# Nanobody substitutions against a Pseudomonas PepSY domain-containing protein

The target is a PepSY domain-containing protein from Pseudomonas.

Target sequence: MIEVKDAVKVAKAAANDFLGQEMALNDLMLEEVELDPDNNTWAITLGFNVPNPNKLQRIGAALSGEIFSRKYKTFIIDAQTGEFRSMKIREI

Starting nanobody, numbered sequentially along the chain: QVQLQESGGGLVQPGGSLRLSCSASGSLSGFDPVGWYRQALGKQRELVANILGDSYTDYIDSVKGRFTISRDNAKNMVYLQMNSLKPEDTAVYFCNARVLRIVRSYTRYDYWGQGTQVTVSS

The two are predicted to dock like this:
């Protein structure tokens, strides 16, 4: 079984591979770790900042201090092989 | 249950250093990750640094190379060494500990300290 820190590295590589070409992944950070022993997987939740998609809301968010949104994705990593399996949207 | 208490905040000039400490009332060994968040006036709380176990660390880009998180489970302490401080680092800093989650356990606790103010101003 791979160590959880190795699963986090795989998740960050997957984030860059699958998301980094479409958007800048600002402040890509480990948020949550979860073990699923039944499926032998690590669920690694990464968070990152994106600009607010509405320009008027970005102006209002800047006045309130909220010009960026934080998005979360959960990466399912095989705990035996370390292979990336899937990516899911995660609300935290 | 665990209670967290931060210390080490204060007023410091730009370029200065502070070391934040987070003391836990019980064992931190069941918590991963453990980390530091900050909240500036008028802003949402943001994750600054996490530590997984005692060696894997993660930082937001704006503090990399300046901040160092560390953890001492024997002493139930988490630290944030902050160097080369900038005015934009001004915030209330919070310690956070999460119970390591296992699917279907449904036991999930986030524990927070009360915060310590860091002010970077000339």
């Amino acid at each position: 079984m791979i160590e959880v820190k190795d699963a986090v590295k795989v998740a960050k590589a997957a984030a860059n591979d699958f998301l980094g070409q479409e958007m800048a992944l600002n402040d890509l950070m480990l948020e949550e770790v979860e073990l699923d022993p039944d499926n032998n997987t690590w669920a690694i939740t990464l968070g990152f900042n994106v600009p607010n998609p509405n320009k008027l809301q970005r102006i209002g968010a800047a006045l309130s201090g909220e010009i960026f949104s934080r998005k979360y994705k959960t990466f399912i990593i095989d705990a035996q092989t370390g292979e990336f399996r899937s990516m899911k949207i995660r609300e935290i | 249950q665990v209670q967290l208490q931060e210390s080490g905040g204060g007023l410091v000039q730009p370029g200065g250093s502070l070391r934040l400490s987070c003391s836990a009332s019980g064992s931190l060994s069941g918590f991963d990750p453990v980390g530091w968040y900050r909240q500036a006036l008028g802003k949402q709380r943001e994750l600054v640094a996490n530590i997984l176990g005692d060696s894997y660390t993660d930082y937001i880009d704006s503090v990399k190379g300046r901040f160092t998180i560390s953890r001492d489970n024997a002493k139930n302490m988490v630290y944030l060494q902050m160097n080369s401080l900038k005015p934009e680092d001004t915030a209330v800093y919070f310690c956070n500990a999460r119970v390591l989650r296992i699917v279907r356990s449904y036991t999930r606790y986030d524990y927070w300290g009360q915060g310590t103010q860091v002010t970077v101003s000339s």

All structures and binding effects described here are computed, not measured.

1. Against the target, the N50M/R98L design is predicted to perform far worse than the starting nanobody. Binder N50 in CDR2 and R98 in CDR3 originally hydrogen-bond to the backbone of target L30 and E31, respectively. Neither hydrophobic replacement can donate a side-chain hydrogen bond, which may explain why no reliable pose emerges. The starting sequence remains the working design.

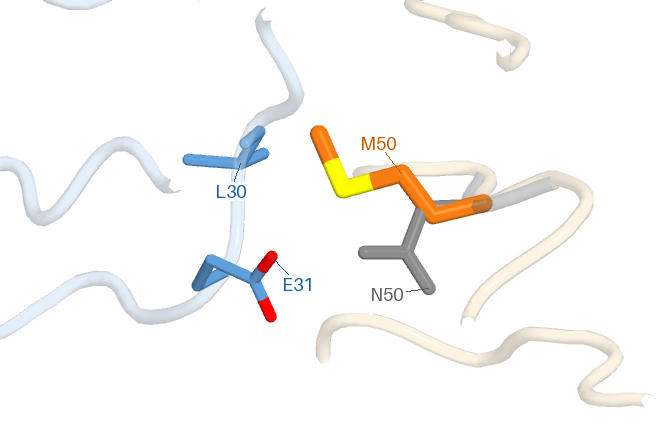
N50M overlaid on the earlier pose beside target L30 and E31, with the old side chain gray, the new one orange and target residues blue. Throughout, dashed lines are the polar contacts of just the one model drawn; the text goes by what most predictions agree on, which may be fewer bonds.

2. The binder is changed by D58M and R98V, and what follows is a severe impairment of predicted binding. Binder D58 in CDR2 forms a salt bridge with target K12, rests against M29 and hydrogen-bonds to the L30 backbone. Methionine removes that charge, while valine gives up the arginine's bond to the target E31 backbone. Either loss could matter, and the new complex cannot be modelled with confidence.

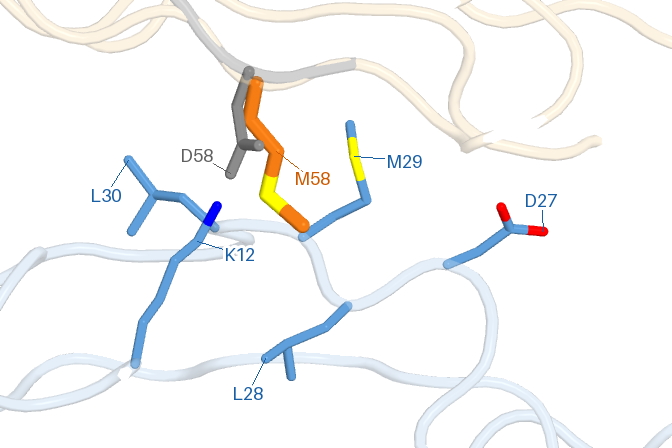
D58M overlaid on the earlier pose, near target K12, M29 and L30.

3. With L100I and Y109N, both in CDR3, engagement with the target likely intensifies. Binder L100 only grazes target V33, whereas isoleucine packs against it. Binder Y109 has no stable partner, whereas asparagine hydrogen-bonds to target E32. Elsewhere, binder L52 and V103 gain packing with target K5 and L35, respectively, and binder R104 loses its salt bridge to target D38. Closer hydrophobic fit and the new polar contact may both help. This becomes the working design.

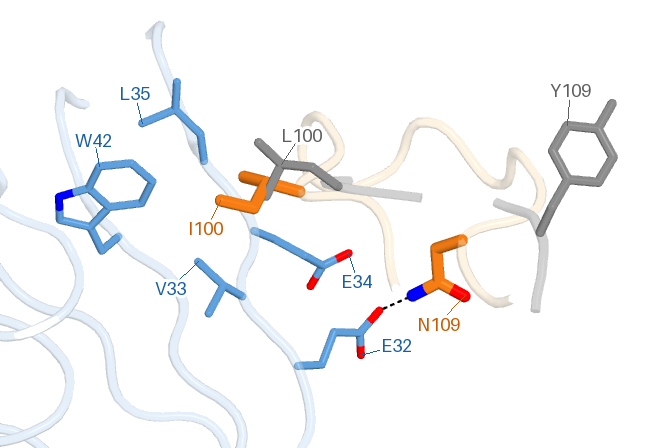
L100I and Y109N with target E32, V33, E34, L35 and W42.

4. The Y56Q/I100W design is expected to perform far worse than the working design. Binder Y56 in CDR2 lies across target helix residues K5, V8 and K9 and hydrogen-bonds to K12. Glutamine lacks that broad aromatic face, and tryptophan may be too large for the isoleucine's place against target V33. Without a dependable pose, both explanations remain tentative.

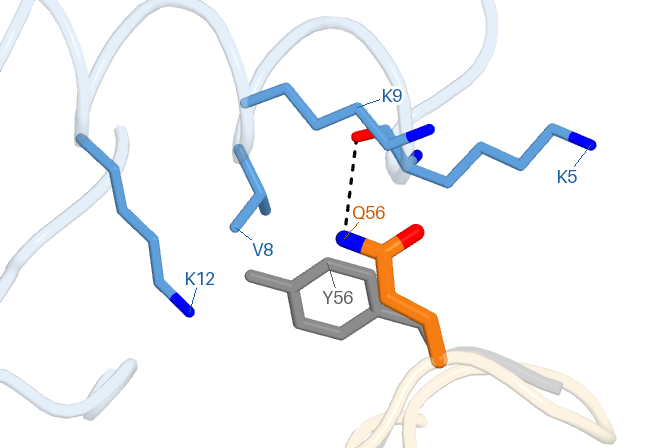
Y56Q with target K5, V8, K9 and K12.

5. The substitutions S55Y and R101P bring a large impairment of computed binding. Binder S55 in CDR2 has no lasting contact, but R101 in CDR3 forms salt bridges with target E32 and E34 and a backbone hydrogen bond with L35. Proline has neither a charge nor a backbone NH, so it could disrupt this pairing with the target strand. The resulting pose is uncertain, and the added tyrosine may also contribute.

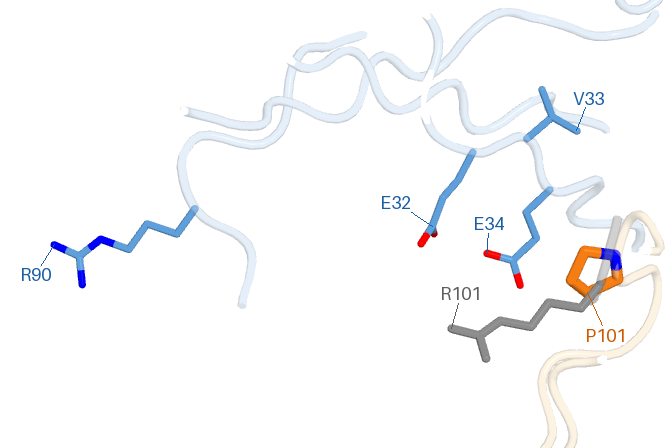
R101P with target E32, V33, E34 and R90.

6. The Y56W/R101K design's engagement with the target likely fades. Tryptophan packs against target V8 and K12 but lacks the tyrosine's K5 and K9 contacts and its hydrogen bond. Lysine keeps the salt bridge to target E34 and pairs through its backbone with V33 and L35, but loses E32. Binder R104 regains target D38, while binder D58 loses its bond to target L30. Keeping the same class of side chain at both positions appears insufficient.

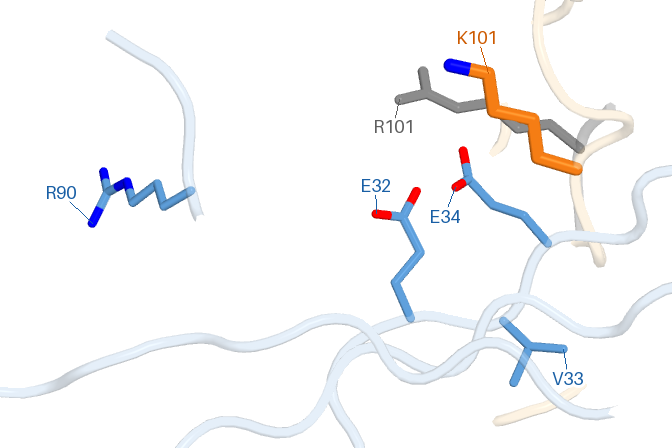
R101K with target E32, V33, E34 and R90.

7. Against the target, the V99L/N109Y design is modelled as far worse than the working design. Binder V99 in CDR3 only brushes target V33, and restoring tyrosine at 109 removes the asparagine that bonds to target E32. No trustworthy pose results. Since the starting nanobody accommodates Y109, the larger leucine may disturb the loop, although it is not tested alone.

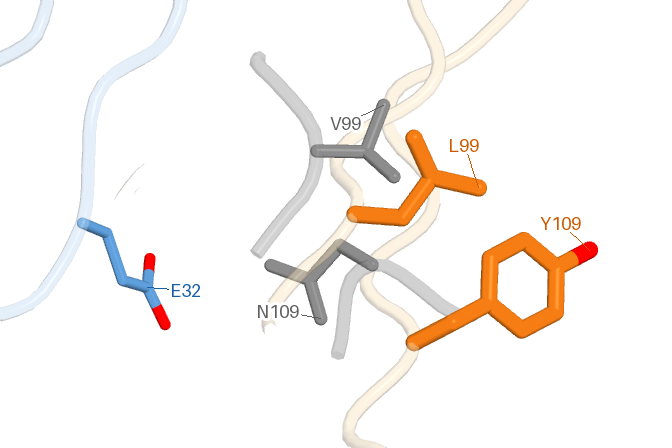
N109Y and V99L with target E32.

8. The binder is changed by L52V in CDR2, and predicted binding is enhanced. Valine keeps the leucine's packing against target V4 and K5. The differences lie elsewhere: binder I100 gains contact with target W42, binder R101 adds a backbone hydrogen bond with target V33, and binder D58 loses its bond to target L30. The shorter side chain may let CDR3 settle more closely against the strand. L52V joins the working design.

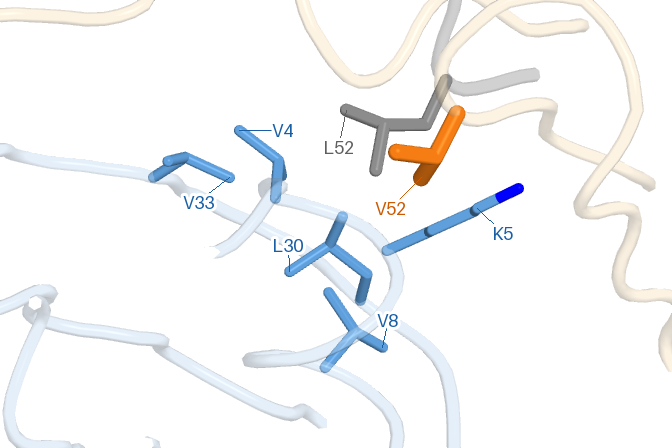
L52V with target V4, K5, V8, L30 and V33.

9. With D58W alone, engagement with the target likely fades sharply. The aspartate pairs with target K12 and packs against M29, whereas the tryptophan design cannot be placed reliably. A bulky neutral ring seems a poor substitute for a small acid beside the lysine, though the effects of size and charge cannot be separated here.

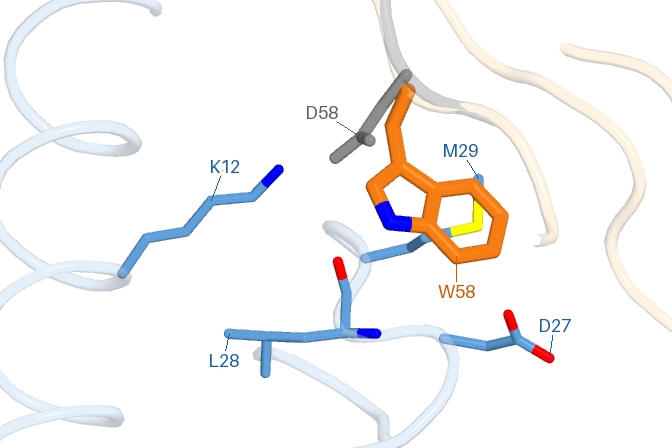
D58W overlaid on the earlier pose, near target K12, D27, L28 and M29.

10. The D32S/Y59W design is predicted to perform better than the working design. In CDR1, binder S32 skims target V4 and V33 as the aspartate does, and also brushes L30. In CDR2, either aromatic residue at 59 has only marginal contact with target M29. Binder V52 gains packing with target L30, while binder V103 loses packing with target L35. These small shifts do not clearly explain the gain. Both substitutions are carried forward.

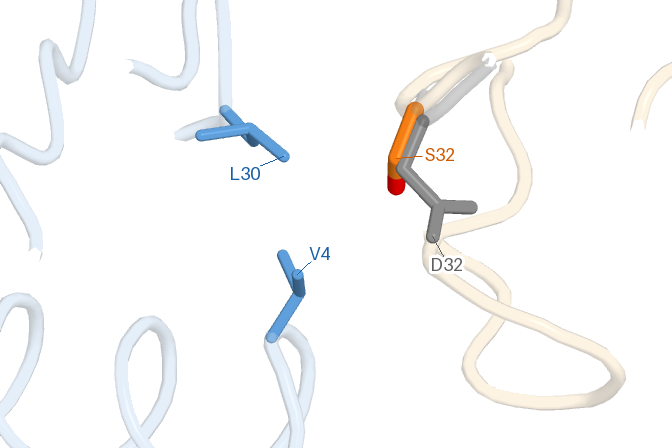
D32S with target V4 and L30.

11. The binder receives D58N and W59Y, and what follows is a large impairment of modelled binding. Position 59 simply returns to the tyrosine of earlier working designs, so suspicion falls mainly on D58N. Asparagine is about the size of aspartate but cannot form the salt bridge to target K12. This suggests that the charge matters, although there is no credible pose to confirm it.

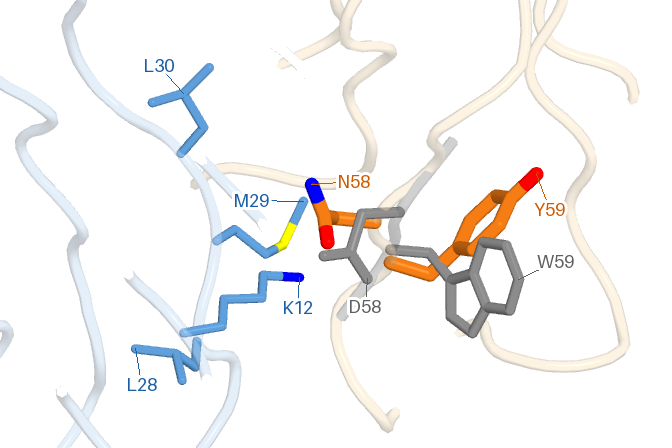
D58N and W59Y overlaid on the earlier pose, near target K12, L28, M29 and L30.

12. The V103K design's engagement with the target likely remains steady. At this CDR3 position, lysine preserves the valine's packing against target E34 and D36 and its backbone hydrogen bond with L35. It also adds a salt bridge to target D36, whose benefit may be offset by the cost of desolvating and ordering a flexible charged side chain. The working design keeps valine.

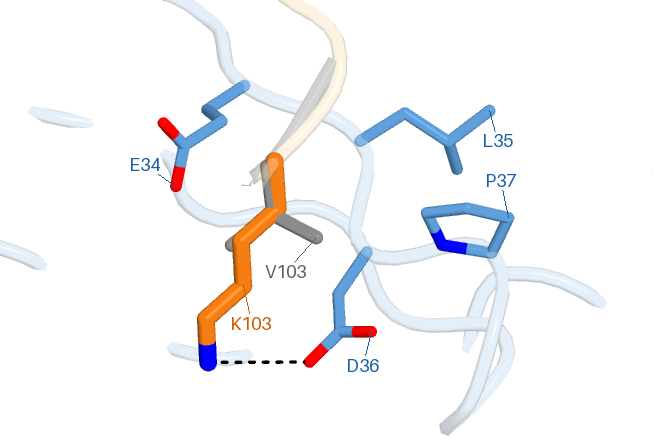
V103K with target E34, L35, D36 and P37.

13. Against the target, the R98S/V103A design is expected to perform far worse than the working design. Binder R98 by now forms a salt bridge with target E32, which serine cannot replace. Alanine offers less surface than valine for packing against target E34 and D36. The new binding geometry is unresolved, and either loss may contribute.

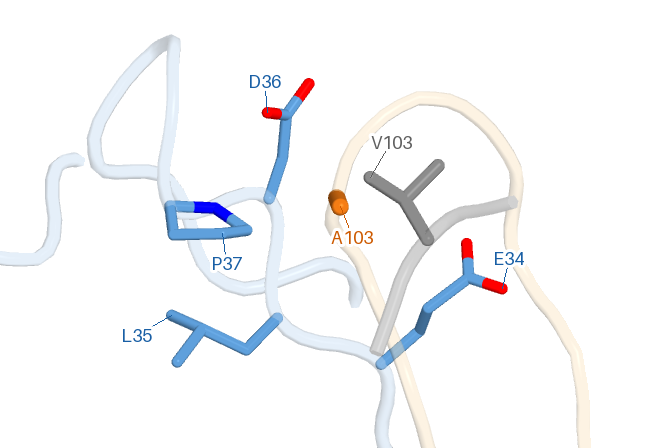
V103A overlaid on the earlier pose, near target E34, L35, D36 and P37.

14. The binder is changed by R104N in CDR3, with no net effect on predicted binding. Arginine forms a salt bridge with target loop residue D38, while asparagine finds no consistent partner. That bridge comes and goes in earlier designs, which fits a peripheral contact of little value. The working design keeps R104.

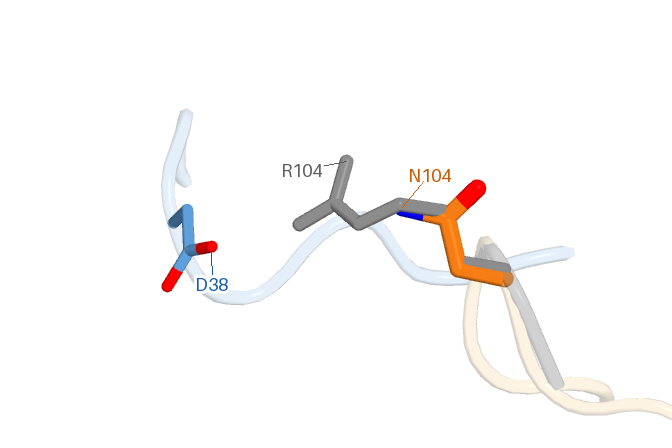
R104N with target D38.

15. With P33M and R98S, engagement with the target likely falls steeply. In CDR1, methionine keeps the proline's contact with target L30 and adds V33, but serine at 98 loses the salt bridge to target E32. Binder N50 also loses its bond to target L30, and binder Y56 its packing with target K5. Binder I60 and I100 gain packing with target M29 and V33, respectively, but the added hydrophobic contact apparently does not compensate.

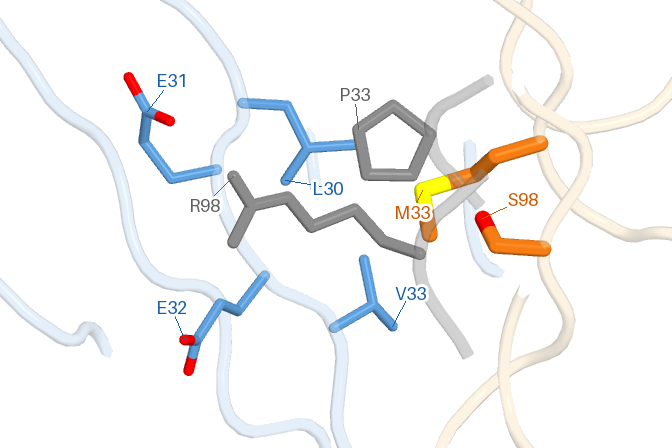
P33M and R98S with target L30, E31, E32 and V33.

16. The S55I/Y56F design is computed to perform far worse than the working design. Phenylalanine retains the ring that lies on the target helix but lacks the hydroxyl that bonds to target K12. Isoleucine adds branched bulk where binder S55 just reaches target K5. Either the missing hydroxyl or crowding could be responsible, and the pose is too uncertain to tell.

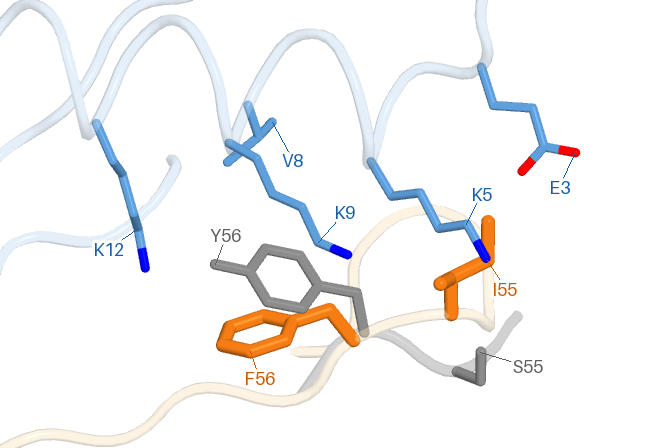
Y56F and S55I overlaid on the earlier pose, near target E3, K5, V8, K9 and K12.

17. The substitutions N50E and Y56D lead to a severe impairment of predicted binding. Glutamate cannot donate a hydrogen bond to the target L30 backbone as asparagine can, and it may bring negative charge close to target E31. Aspartate at 56 might attract the target's helix lysines, but it gives up the ring that covers K5, V8 and K9. No convincing pose is found.

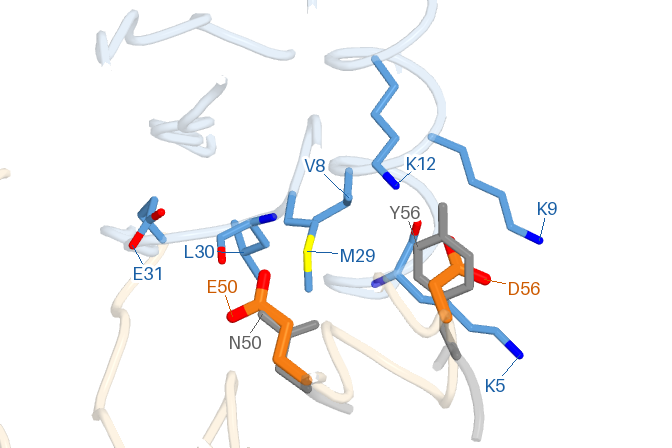
Y56D and N50E overlaid on the earlier pose, near target K5, V8, K9, K12, L30 and E31.

18. The P33W/Y56Q design's engagement with the target likely weakens greatly. Tryptophan extends the proline's contact with target L30 to E31 and E32, while glutamine retains only V8 on the target helix. Binder I60 and I100 gain packing, but binder N50 loses its bond to target L30 and binder R98 its salt bridge to target E32. As in design 15, a larger residue at 33 may displace nearby polar contacts, though neither design isolates that effect.

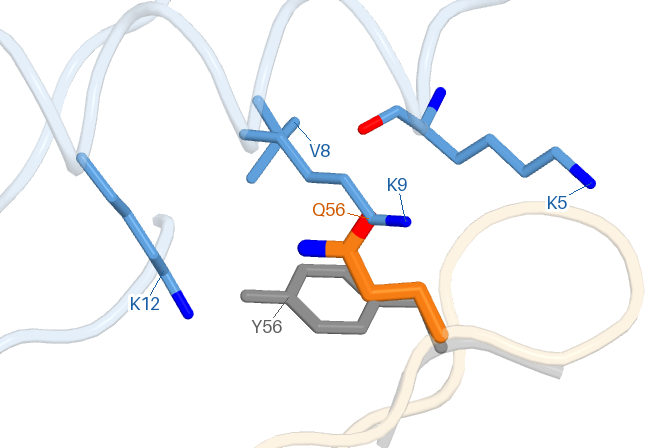
Y56Q with target K5, V8, K9 and K12.

The best overall is design 10, which carries D32S, L52V, Y59W, L100I and Y109N. It is predicted to bind far better than the starting nanobody, and its interface is modelled with confidence.

Final sequence: QVQLQESGGGLVQPGGSLRLSCSASGSLSGFSPVGWYRQALGKQRELVANIVGDSYTDWIDSVKGRFTISRDNAKNMVYLQMNSLKPEDTAVYFCNARVIRIVRSYTRNDYWGQGTQVTVSS

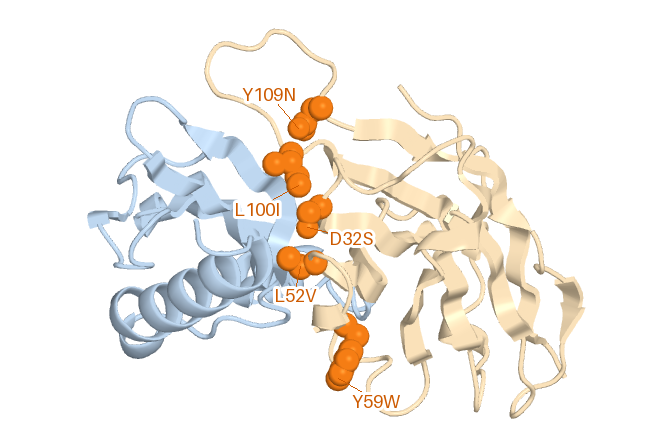
The whole final complex, with the target pale blue, the binder pale orange and side chains that differ from the start as orange spheres.

Along the target helix, the predictions favor a compact hydrophobic valine at binder position 52, tyrosine at 56 and aspartate at 58, the last two making polar contacts with target K12. Along the target strand, they favor a hydrogen-bond donor, binder N50, for the L30 backbone, and arginines at binder positions 98 and 101 for the acidic E32 and E34. The backbones of binder R101 and V103 pair with that strand, while binder I100 packs against target W42. Binder framework residues Y37 and L47 add support at target E31 and M29. Binder S32, W59, I100 and N109 arrive in paired substitutions, so their individual value is unknown.

The predictions tolerate lysine at binder position 103 and asparagine at 104, suggesting that salt bridges to target D36 and D38 add little. They disfavor tryptophan at binder position 58 and every tested combination that replaces N50, Y56, D58, R98 or R101, including those that add bulk at 33, 55 or 100. Overall, they favor modest refinements of hydrophobic fit that preserve the central hydrogen bonds and charge pairs.